Substitutions in a nanobody against an eL8-family protein

The starting design is a nanobody that sits against a largely helical, arginine-rich surface of its target, a ribosomal protein eL8/eL30/eS12/Gadd45 domain-containing protein from Gemmatimonadota (possibly just one domain of it). Every structure and outcome here is a computer prediction, and no binding has been measured.

Target: MGQRSDPPRTASRLLRGLGLARRAGQLRVGVDAVQRAIRRSEAAAVVIASDAPPQVQRKLERLLSSHSLPHTVVLDGDRLGRAVGRERVVALAVTEESLGHRVLELARALEG

Starting design: EVQLVESGGGLVQAGGSLRLSCVASGIDANLDFMAWYRQPPGNERDWVATILSTGTIYADSVKGRFTVSRDNAKNTLYLQMNSLEPEDTATYYCWDVDEDIWGQGTLVTVSS

Modelled complex:
Amino acid sequence: MGQRSDPPRTASRLLRGLGLARRAGQLRVGVDAVQRAIRRSEAAAVVIASDAPPQVQRKLERLLSSHSLPHTVVLDGDRLGRAVGRERVVALAVTEESLGHRVLELARALEG
Amino acid sequence: EVQLVESGGGLVQAGGSLRLSCVASGIDANLDFMAWYRQPPGNERDWVATILSTGTIYADSVKGRFTVSRDNAKNTLYLQMNSLEPEDTATYYCWDVDEDIWGQGTLVTVSS
Repeated sequence: MGQRSDPPRTASRLLRGLGLARRAGQLRVGVDAVQRAIRRSEAAAVVIASDAPPQVQRKLERLLSSHSLPHTVVLDGDRLGRAVGRERVVALAVTEESLGHRVLELARALEG
Repeated sequence: EVQLVESGGGLVQAGGSLRLSCVASGIDANLDFMAWYRQPPGNERDWVATILSTGTIYADSVKGRFTVSRDNAKNTLYLQMNSLEPEDTATYYCWDVDEDIWGQGTLVTVSS
């Protein structure tokens, strides 16, 4: 069990991927920025914190569904925030397709 | 476990070329999710390129001049740097994003 990519290591890899996206200018941070990225067709993948306020999560999911855009709901706002140099972040959009794919892949591994 | 060793740096005149190598070794060493960064003298580390199994992403400042390649048999990542400018002067690092391991760096100096 522990020899395979275990959940704590997988979570760390996901968070580092988001940090890399931020440094490369390939990340949009925060609910408003994510919504703009979706509407402008800039988003390749969206990450929503598991503890996002329910109204925020529903609003984002409706927008994502109408644009047929992949997303994941993982981790929490404090961890996502720390990964990108903020205190708390409940929504992120990755704007580069290959990196977005990698982020979704890691998120699926967390879910099992 | 993973170790990264960069080499190939040196002094080159503006307009010249260099090829850097990053040799990965250790039990979990692979080239699946890597990055090149550089640290100009007295400055923060700047992102140069992200390497994924699906492709390579370059910073705008190096796009068209720098090319990443790999030799999986030798577990080596290369950074071919052409049309070098004095602003490219930096210590260049490779980073294993999944394992959070950095090499020791190799110095590139570009003179006019």

Numbering runs sequentially along each chain, not by an antibody scheme. The binder's Phe33, in CDR1, joins Tyr37, Thr50, Trp95 and Val97 around target Leu20, while framework Trp47 meets target Ala24. CDR2 lies along target Glu96, Ser98, Leu99 and Arg102. The acidic CDR3 faces target Arg9, Arg13, Arg16 and Arg102.

Each candidate is made from the working design, the best so far, and compared with it. Substitutions are always in the binder and are discarded unless described as kept.

Candidate 1. Q: Ala29 has no steady target contact, and Asp100 rests against target Arg16. Suppose someone swaps in phenylalanine in place of Ala29 and asparagine in place of Asp100. Is that a predicted upgrade for binding?
A: No, more of a wash. Phe29 finds no lasting contact, and Asn100 still meets Arg16, suggesting that this contact needs no negative charge.

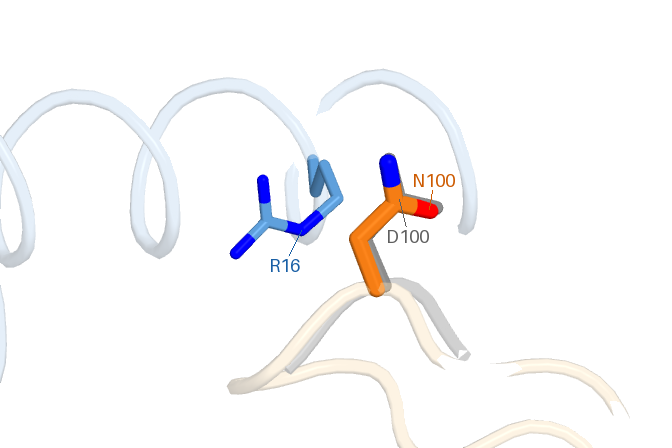
Asparagine in place of Asp100 beside target Arg16, with the old side chain gray, the new one orange and target residues blue. These views use one predicted model apiece and draw its polar contacts as dashes; the text follows the consensus of the predictions, so the two can differ.

Candidate 2. Q: Phe33 touches target Gly17, Leu20, Leu99 and Arg102, while Glu99 forms salt bridges with target Arg9 and Arg13. Rank leucine in place of Phe33, plus tryptophan in place of Glu99, against the working design: which is predicted to bind more strongly?
A: The working design. Leu33 reaches only Arg102, and Trp99 just grazes Arg9. Binder Asp32 and Asp98 gain salt bridges to Arg102 and Arg13 respectively, but Asp98 loses a backbone hydrogen bond to target Arg16. The gains apparently cannot replace the ring's coverage and the glutamate's charge.

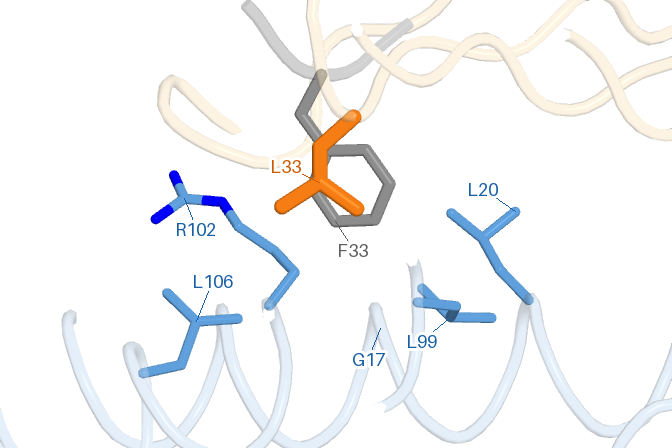
Leucine in place of Phe33, with target Gly17, Leu20, Leu99 and Arg102.

Candidate 3. Q: Phe33 and Thr50 both lie against target Leu20. Describe the change in predicted affinity with isoleucine in place of Phe33 and serine in place of Thr50.
A: Predicted affinity falls sharply, and the candidate has no reliable placement on the target. Both side chains shrink, which may leave the hydrophobic leucine poorly covered.

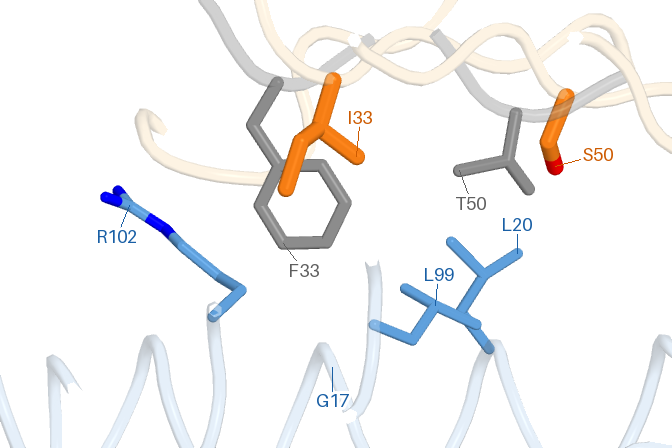
Isoleucine in place of Phe33 and serine in place of Thr50, with target Gly17, Leu20, Leu99 and Arg102.

Candidate 4. Q: Phe33 spans target Gly17, Leu20, Leu99 and Arg102, and Asp100 touches target Arg16. Does methionine in place of Phe33, with glutamine in place of Asp100, strengthen predicted binding?
A: No, it gets much weaker, and the binding position becomes uncertain. Flexible methionine may be a poor stand-in for a flat ring, though the longer glutamine could also be responsible.

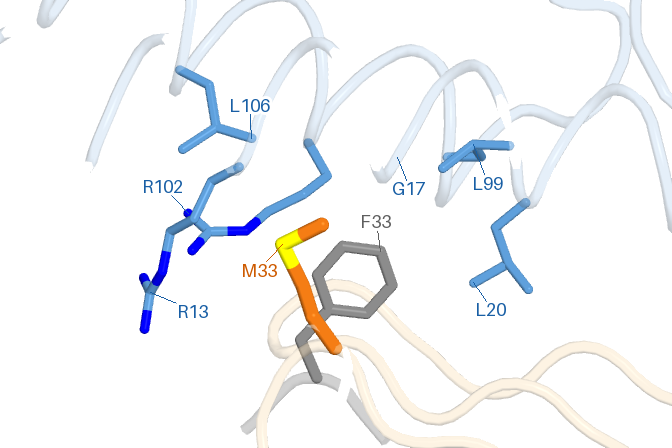
Methionine in place of Phe33, with target Gly17, Leu20, Leu99 and Arg102.

Candidate 5. Q: Ile57 touches target Glu96. Asp98 makes backbone hydrogen bonds to target Arg13 and Arg16 and a salt bridge to Arg102. Suppose we use valine in place of Ile57 and serine in place of Asp98. Is that a predicted upgrade?
A: No, a large downgrade, with no trustworthy complex. Serine cannot form the salt bridge, a plausible cause, but valine's shorter reach may matter too.

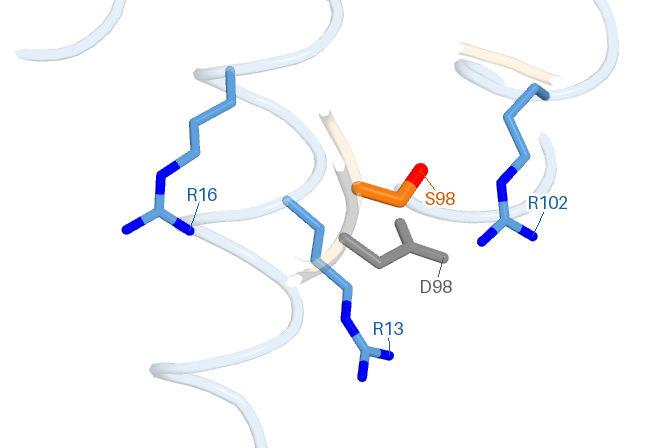
Serine in place of Asp98, with target Arg13, Arg16 and Arg102.

Candidate 6. Q: Val97 touches target Leu20 and Arg16, making a backbone hydrogen bond to the latter, and Glu99 pairs with target Arg9 and Arg13. Rank phenylalanine in place of Val97, plus glutamine in place of Glu99, against the working design: which is predicted to bind more strongly?
A: The working design. Phe97 meets target Gly17 and Leu106 instead, and Gln99 only brushes its arginines. Binder Trp47 gains target Arg23, but Phe33 loses Gly17, and Asp98 loses its packing against Arg13 and backbone bond to Arg16. The bulky ring may displace its neighbors just as the salt bridges disappear.

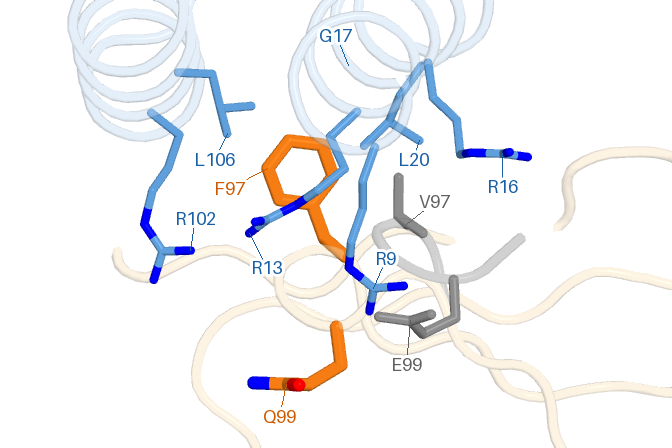
Phenylalanine in place of Val97 and glutamine in place of Glu99, with target Arg9, Arg13, Arg16, Gly17, Leu20 and Leu106.

Candidate 7. Q: Ser53 has no steady target contact, and Asp100 lies against target Arg16. Describe the change in predicted affinity with arginine in place of Ser53 and asparagine in place of Asp100.
A: Predicted affinity rises, and both substitutions are kept in a new working design. Asn100 retains Arg16, while Arg53 sits near target Arg102, a like charge. These contacts do not explain the gain. Candidate 1 hints that Asn100 is neutral, but neither substitution is tested alone.

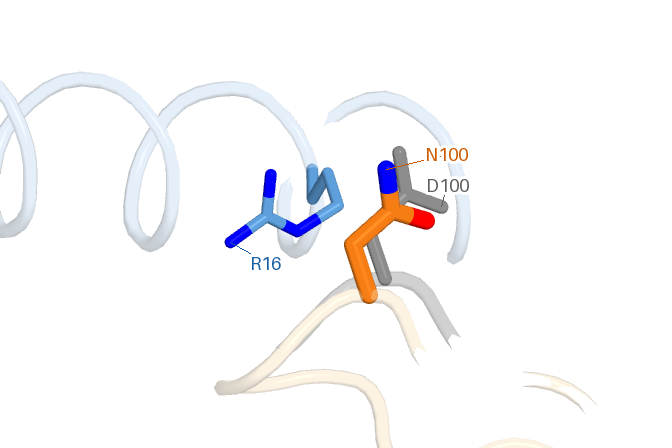
Asparagine in place of Asp100, with target Arg16.

Candidate 8. Q: Thr54 hydrogen-bonds to target Ser98, and Asn100 touches target Arg16. Does asparagine in place of Thr54, with glutamate in place of Asn100, strengthen predicted binding?
A: No, it gets far weaker, and the docking is unreliable. Glutamate's charge should suit arginine, so its extra length, or the change at 54, may be the trouble.

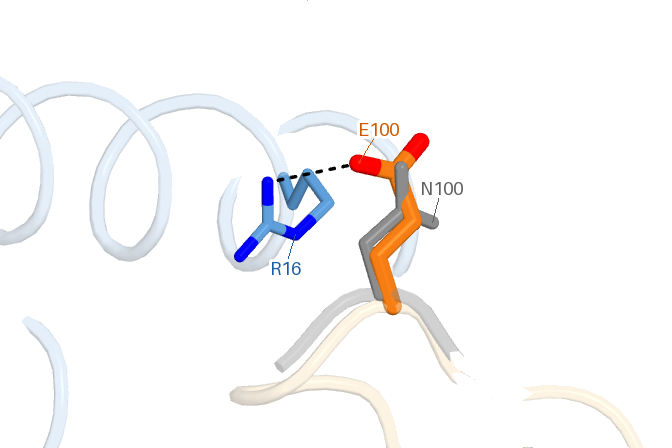
Glutamate in place of Asn100, with target Arg16.

Candidate 9. Q: Leu52 now rests against target Ser98 and Arg102, and Asn100 against target Arg16. Suppose we try glycine in place of Leu52 and glutamine in place of Asn100. Is that a predicted upgrade?
A: No, a steep downgrade, with no dependable fit. Glycine probably leaves a gap and loosens CDR2, although glutamine at 100 also features in candidate 4's loss.

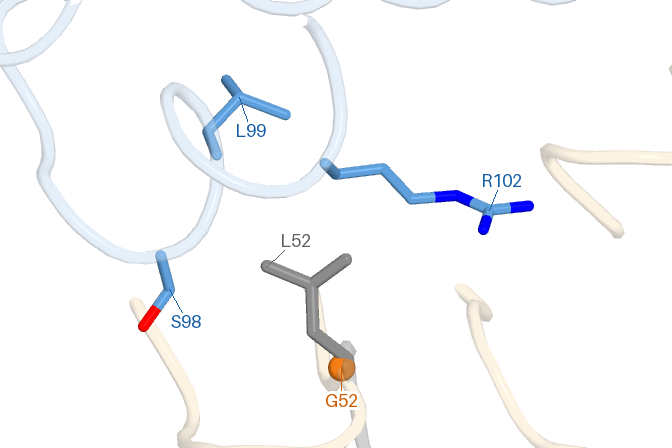
Glycine in place of Leu52, laid onto the earlier design's pose, with target Ser98, Leu99 and Arg102.

Candidate 10. Q: Phe33 covers target Gly17, Leu20, Leu99 and Arg102, and Glu99 bridges target Arg9 and Arg13. Rank arginine in place of Phe33, plus aspartate in place of Glu99, against the working design: which is predicted to bind more strongly?
A: The working design, by a wide margin; the candidate cannot be placed with confidence. Arginine would put positive charge among leucines and beside Arg102, and the shorter aspartate may not reach both its partners.

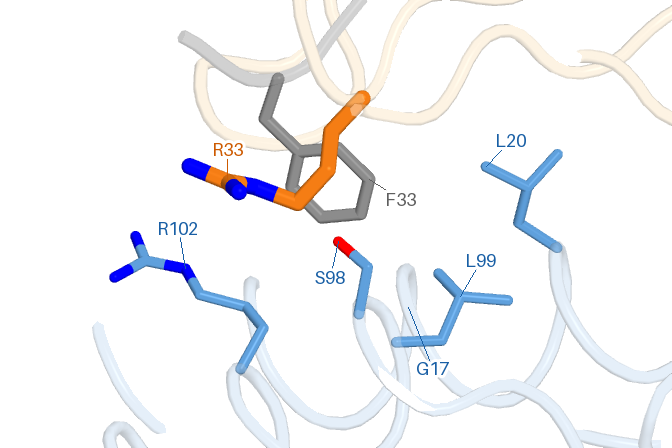
Arginine in place of Phe33, with target Gly17, Leu20, Leu99 and Arg102.

Candidate 11. Q: Ile57 meets target Glu96, and Asp98 engages target Arg13, Arg16 and Arg102. Describe the change in predicted affinity with threonine in place of Ile57 and histidine in place of Asp98.
A: Predicted affinity falls steeply, leaving the arrangement in doubt. As in candidate 5, position 57 shrinks and position 98 loses its negative charge, and either could account for it.

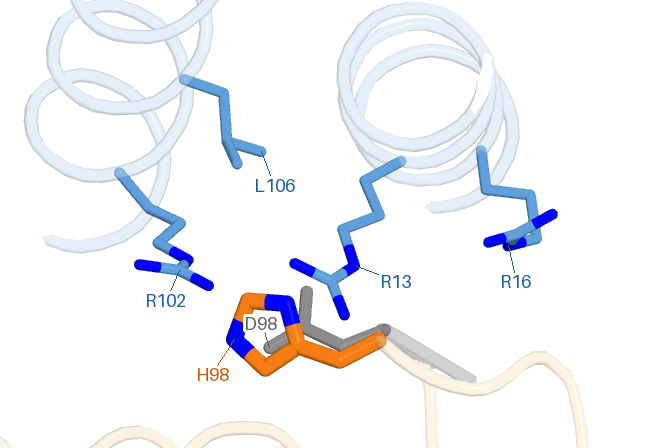
Histidine in place of Asp98, laid onto the earlier design's pose, with target Arg13, Arg16 and Arg102.

Candidate 12. Q: Thr50 touches target Leu20, and Ile57 touches target Glu96. Does valine in place of Thr50, with glutamine in place of Ile57, strengthen predicted binding?
A: No, it gets much weaker, with no convincing docked structure. Valine resembles threonine in shape and should suit a leucine, so losing the branched, hydrophobic isoleucine seems the likelier cause.

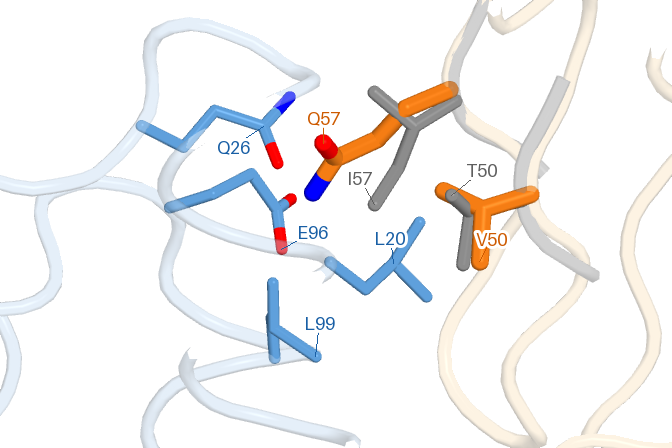
Valine in place of Thr50 and glutamine in place of Ile57, laid onto the earlier design's pose, with target Leu20, Glu96 and Leu99.

Candidate 13. Q: Ala29 makes no lasting contact, and Leu52 lies against target Ser98 and Arg102. Suppose we put phenylalanine in place of Ala29 and methionine in place of Leu52. Is that a predicted upgrade?
A: Yes, a large one, and both are kept in the new working design. Met52 touches target Ser98 and Leu99, binder Thr54 and Gly55 gain backbone hydrogen bonds to Ser98, and Ile57 reaches Leu99. Unbranched methionine may let CDR2 settle more snugly. Phe29 still has no steady contact, though an indirect contribution remains possible.

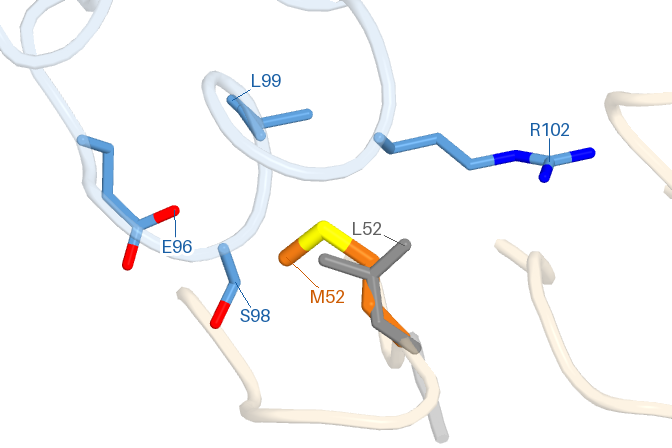
Methionine in place of Leu52, with target Glu96, Ser98, Leu99 and Arg102.

Candidate 14. Q: Asp98 bonds with target Arg13, Arg16 and Arg102, and Asn100 leans on Arg16. Rank asparagine in place of Asp98, plus leucine in place of Asn100, against the working design: which is predicted to bind more strongly?
A: The working design, by far, and the candidate's position is unresolved. Asparagine keeps aspartate's shape without its charge, pointing to the lost salt bridge, but a greasy leucine at 100 may also hurt.

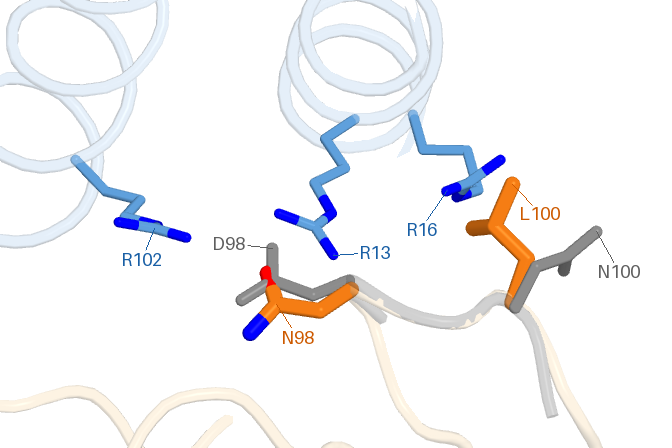
Asparagine in place of Asp98 and leucine in place of Asn100, laid onto the earlier design's pose, with target Arg13, Arg16 and Arg102.

Candidate 15. Q: Phe33 covers the patch around target Leu20, and Asp98 ties together target Arg13, Arg16 and Arg102. Describe the change in predicted affinity with isoleucine in place of Phe33 and glycine in place of Asp98.
A: Predicted affinity drops heavily, and no credible complex emerges. Removing both ring and charge probably weakens two neighboring anchors at once.

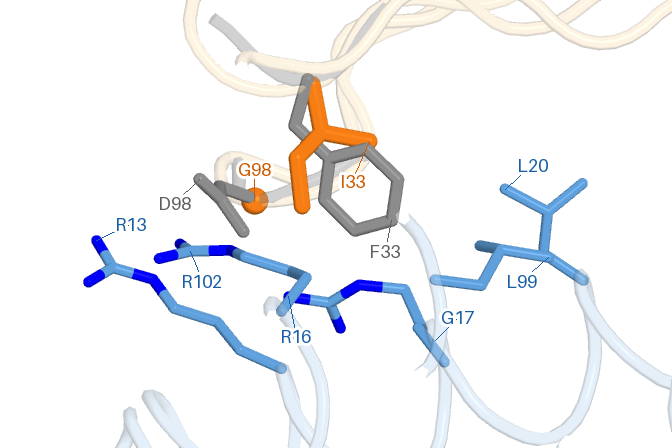
Isoleucine in place of Phe33 and glycine in place of Asp98, laid onto the earlier design's pose, with target Arg13, Arg16, Leu20 and Arg102.

Candidate 16. Q: Thr50 touches target Leu20, and Thr54 makes backbone and side-chain hydrogen bonds with target Ser98. Does valine in place of Thr50, with tyrosine in place of Thr54, strengthen predicted binding?
A: No, it stays about the same. Val50 holds Leu20 and binder Trp95 regains it, while Tyr54 only skims Ser98 and binder Arg45 loses a backbone hydrogen bond to target Arg23. Extra hydrophobic contact may offset the lost bonds. Valine's tolerance here adds to the suspicion of Gln57 in candidate 12.

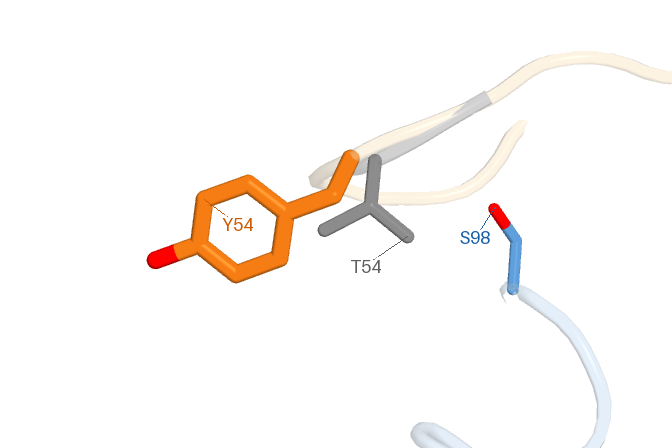
Tyrosine in place of Thr54, with target Ser98.

Candidate 17. Q: Phe33 sits against target Gly17, Leu20, Leu99 and Arg102, and Asp98 against target Arg13, Arg16 and Arg102. Suppose we take asparagine in place of Phe33 and glycine in place of Asp98. Is that a predicted upgrade?
A: No, a severe downgrade, without a reliable binding position. Small, polar asparagine seems ill suited to the leucines, and glycine offers the arginines no charge.

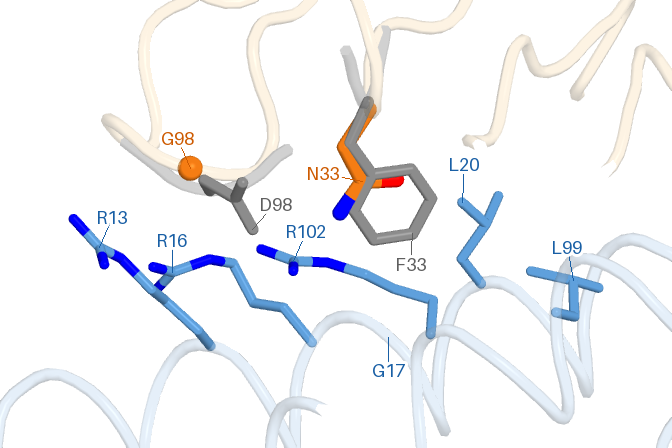
Asparagine in place of Phe33 and glycine in place of Asp98, laid onto the earlier design's pose, with target Arg13, Arg16, Leu20 and Arg102.

The best design overall is candidate 13, carrying Phe29, Met52, Arg53 and Asn100. It is predicted to bind far better than the start, with a confidently modelled interface. In it, Arg53 remains near target Arg102 but also forms a salt bridge with target Glu105, which may explain why it is accommodated. Framework Arg45 and Asp46 both engage target Arg23.

Final design: EVQLVESGGGLVQAGGSLRLSCVASGIDFNLDFMAWYRQPPGNERDWVATIMRTGTIYADSVKGRFTVSRDNAKNTLYLQMNSLEPEDTATYYCWDVDENIWGQGTLVTVSS

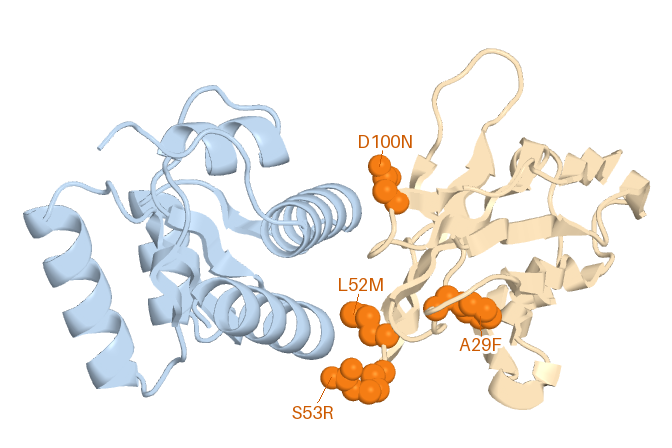
The final complex, with the target pale blue, the binder pale orange and side chains that differ from the start as orange spheres.

What does this target want? Substitutions come in pairs, so each position's role is an inference. The predictions favor hydrophobic cover for target Leu20 and Leu99: an aromatic ring at binder position 33, compact threonine or valine at 50, valine at 97, methionine at 52 and isoleucine at 57. For target Arg9, Arg13, Arg16 and Arg102, they favor aspartate at binder position 98, glutamate at 99 and a short polar residue, asparagine or aspartate, at 100. Binder position 53 accommodates arginine, and the hydrogen bonds from 54 to target Ser98 appear negotiable.

The predictions argue against replacing Phe33, Ile57, Asp98 or Glu99, since every candidate that does so fares worse. They also disfavor glycine at 52, a bulky ring at 97, and longer or greasy side chains at 100.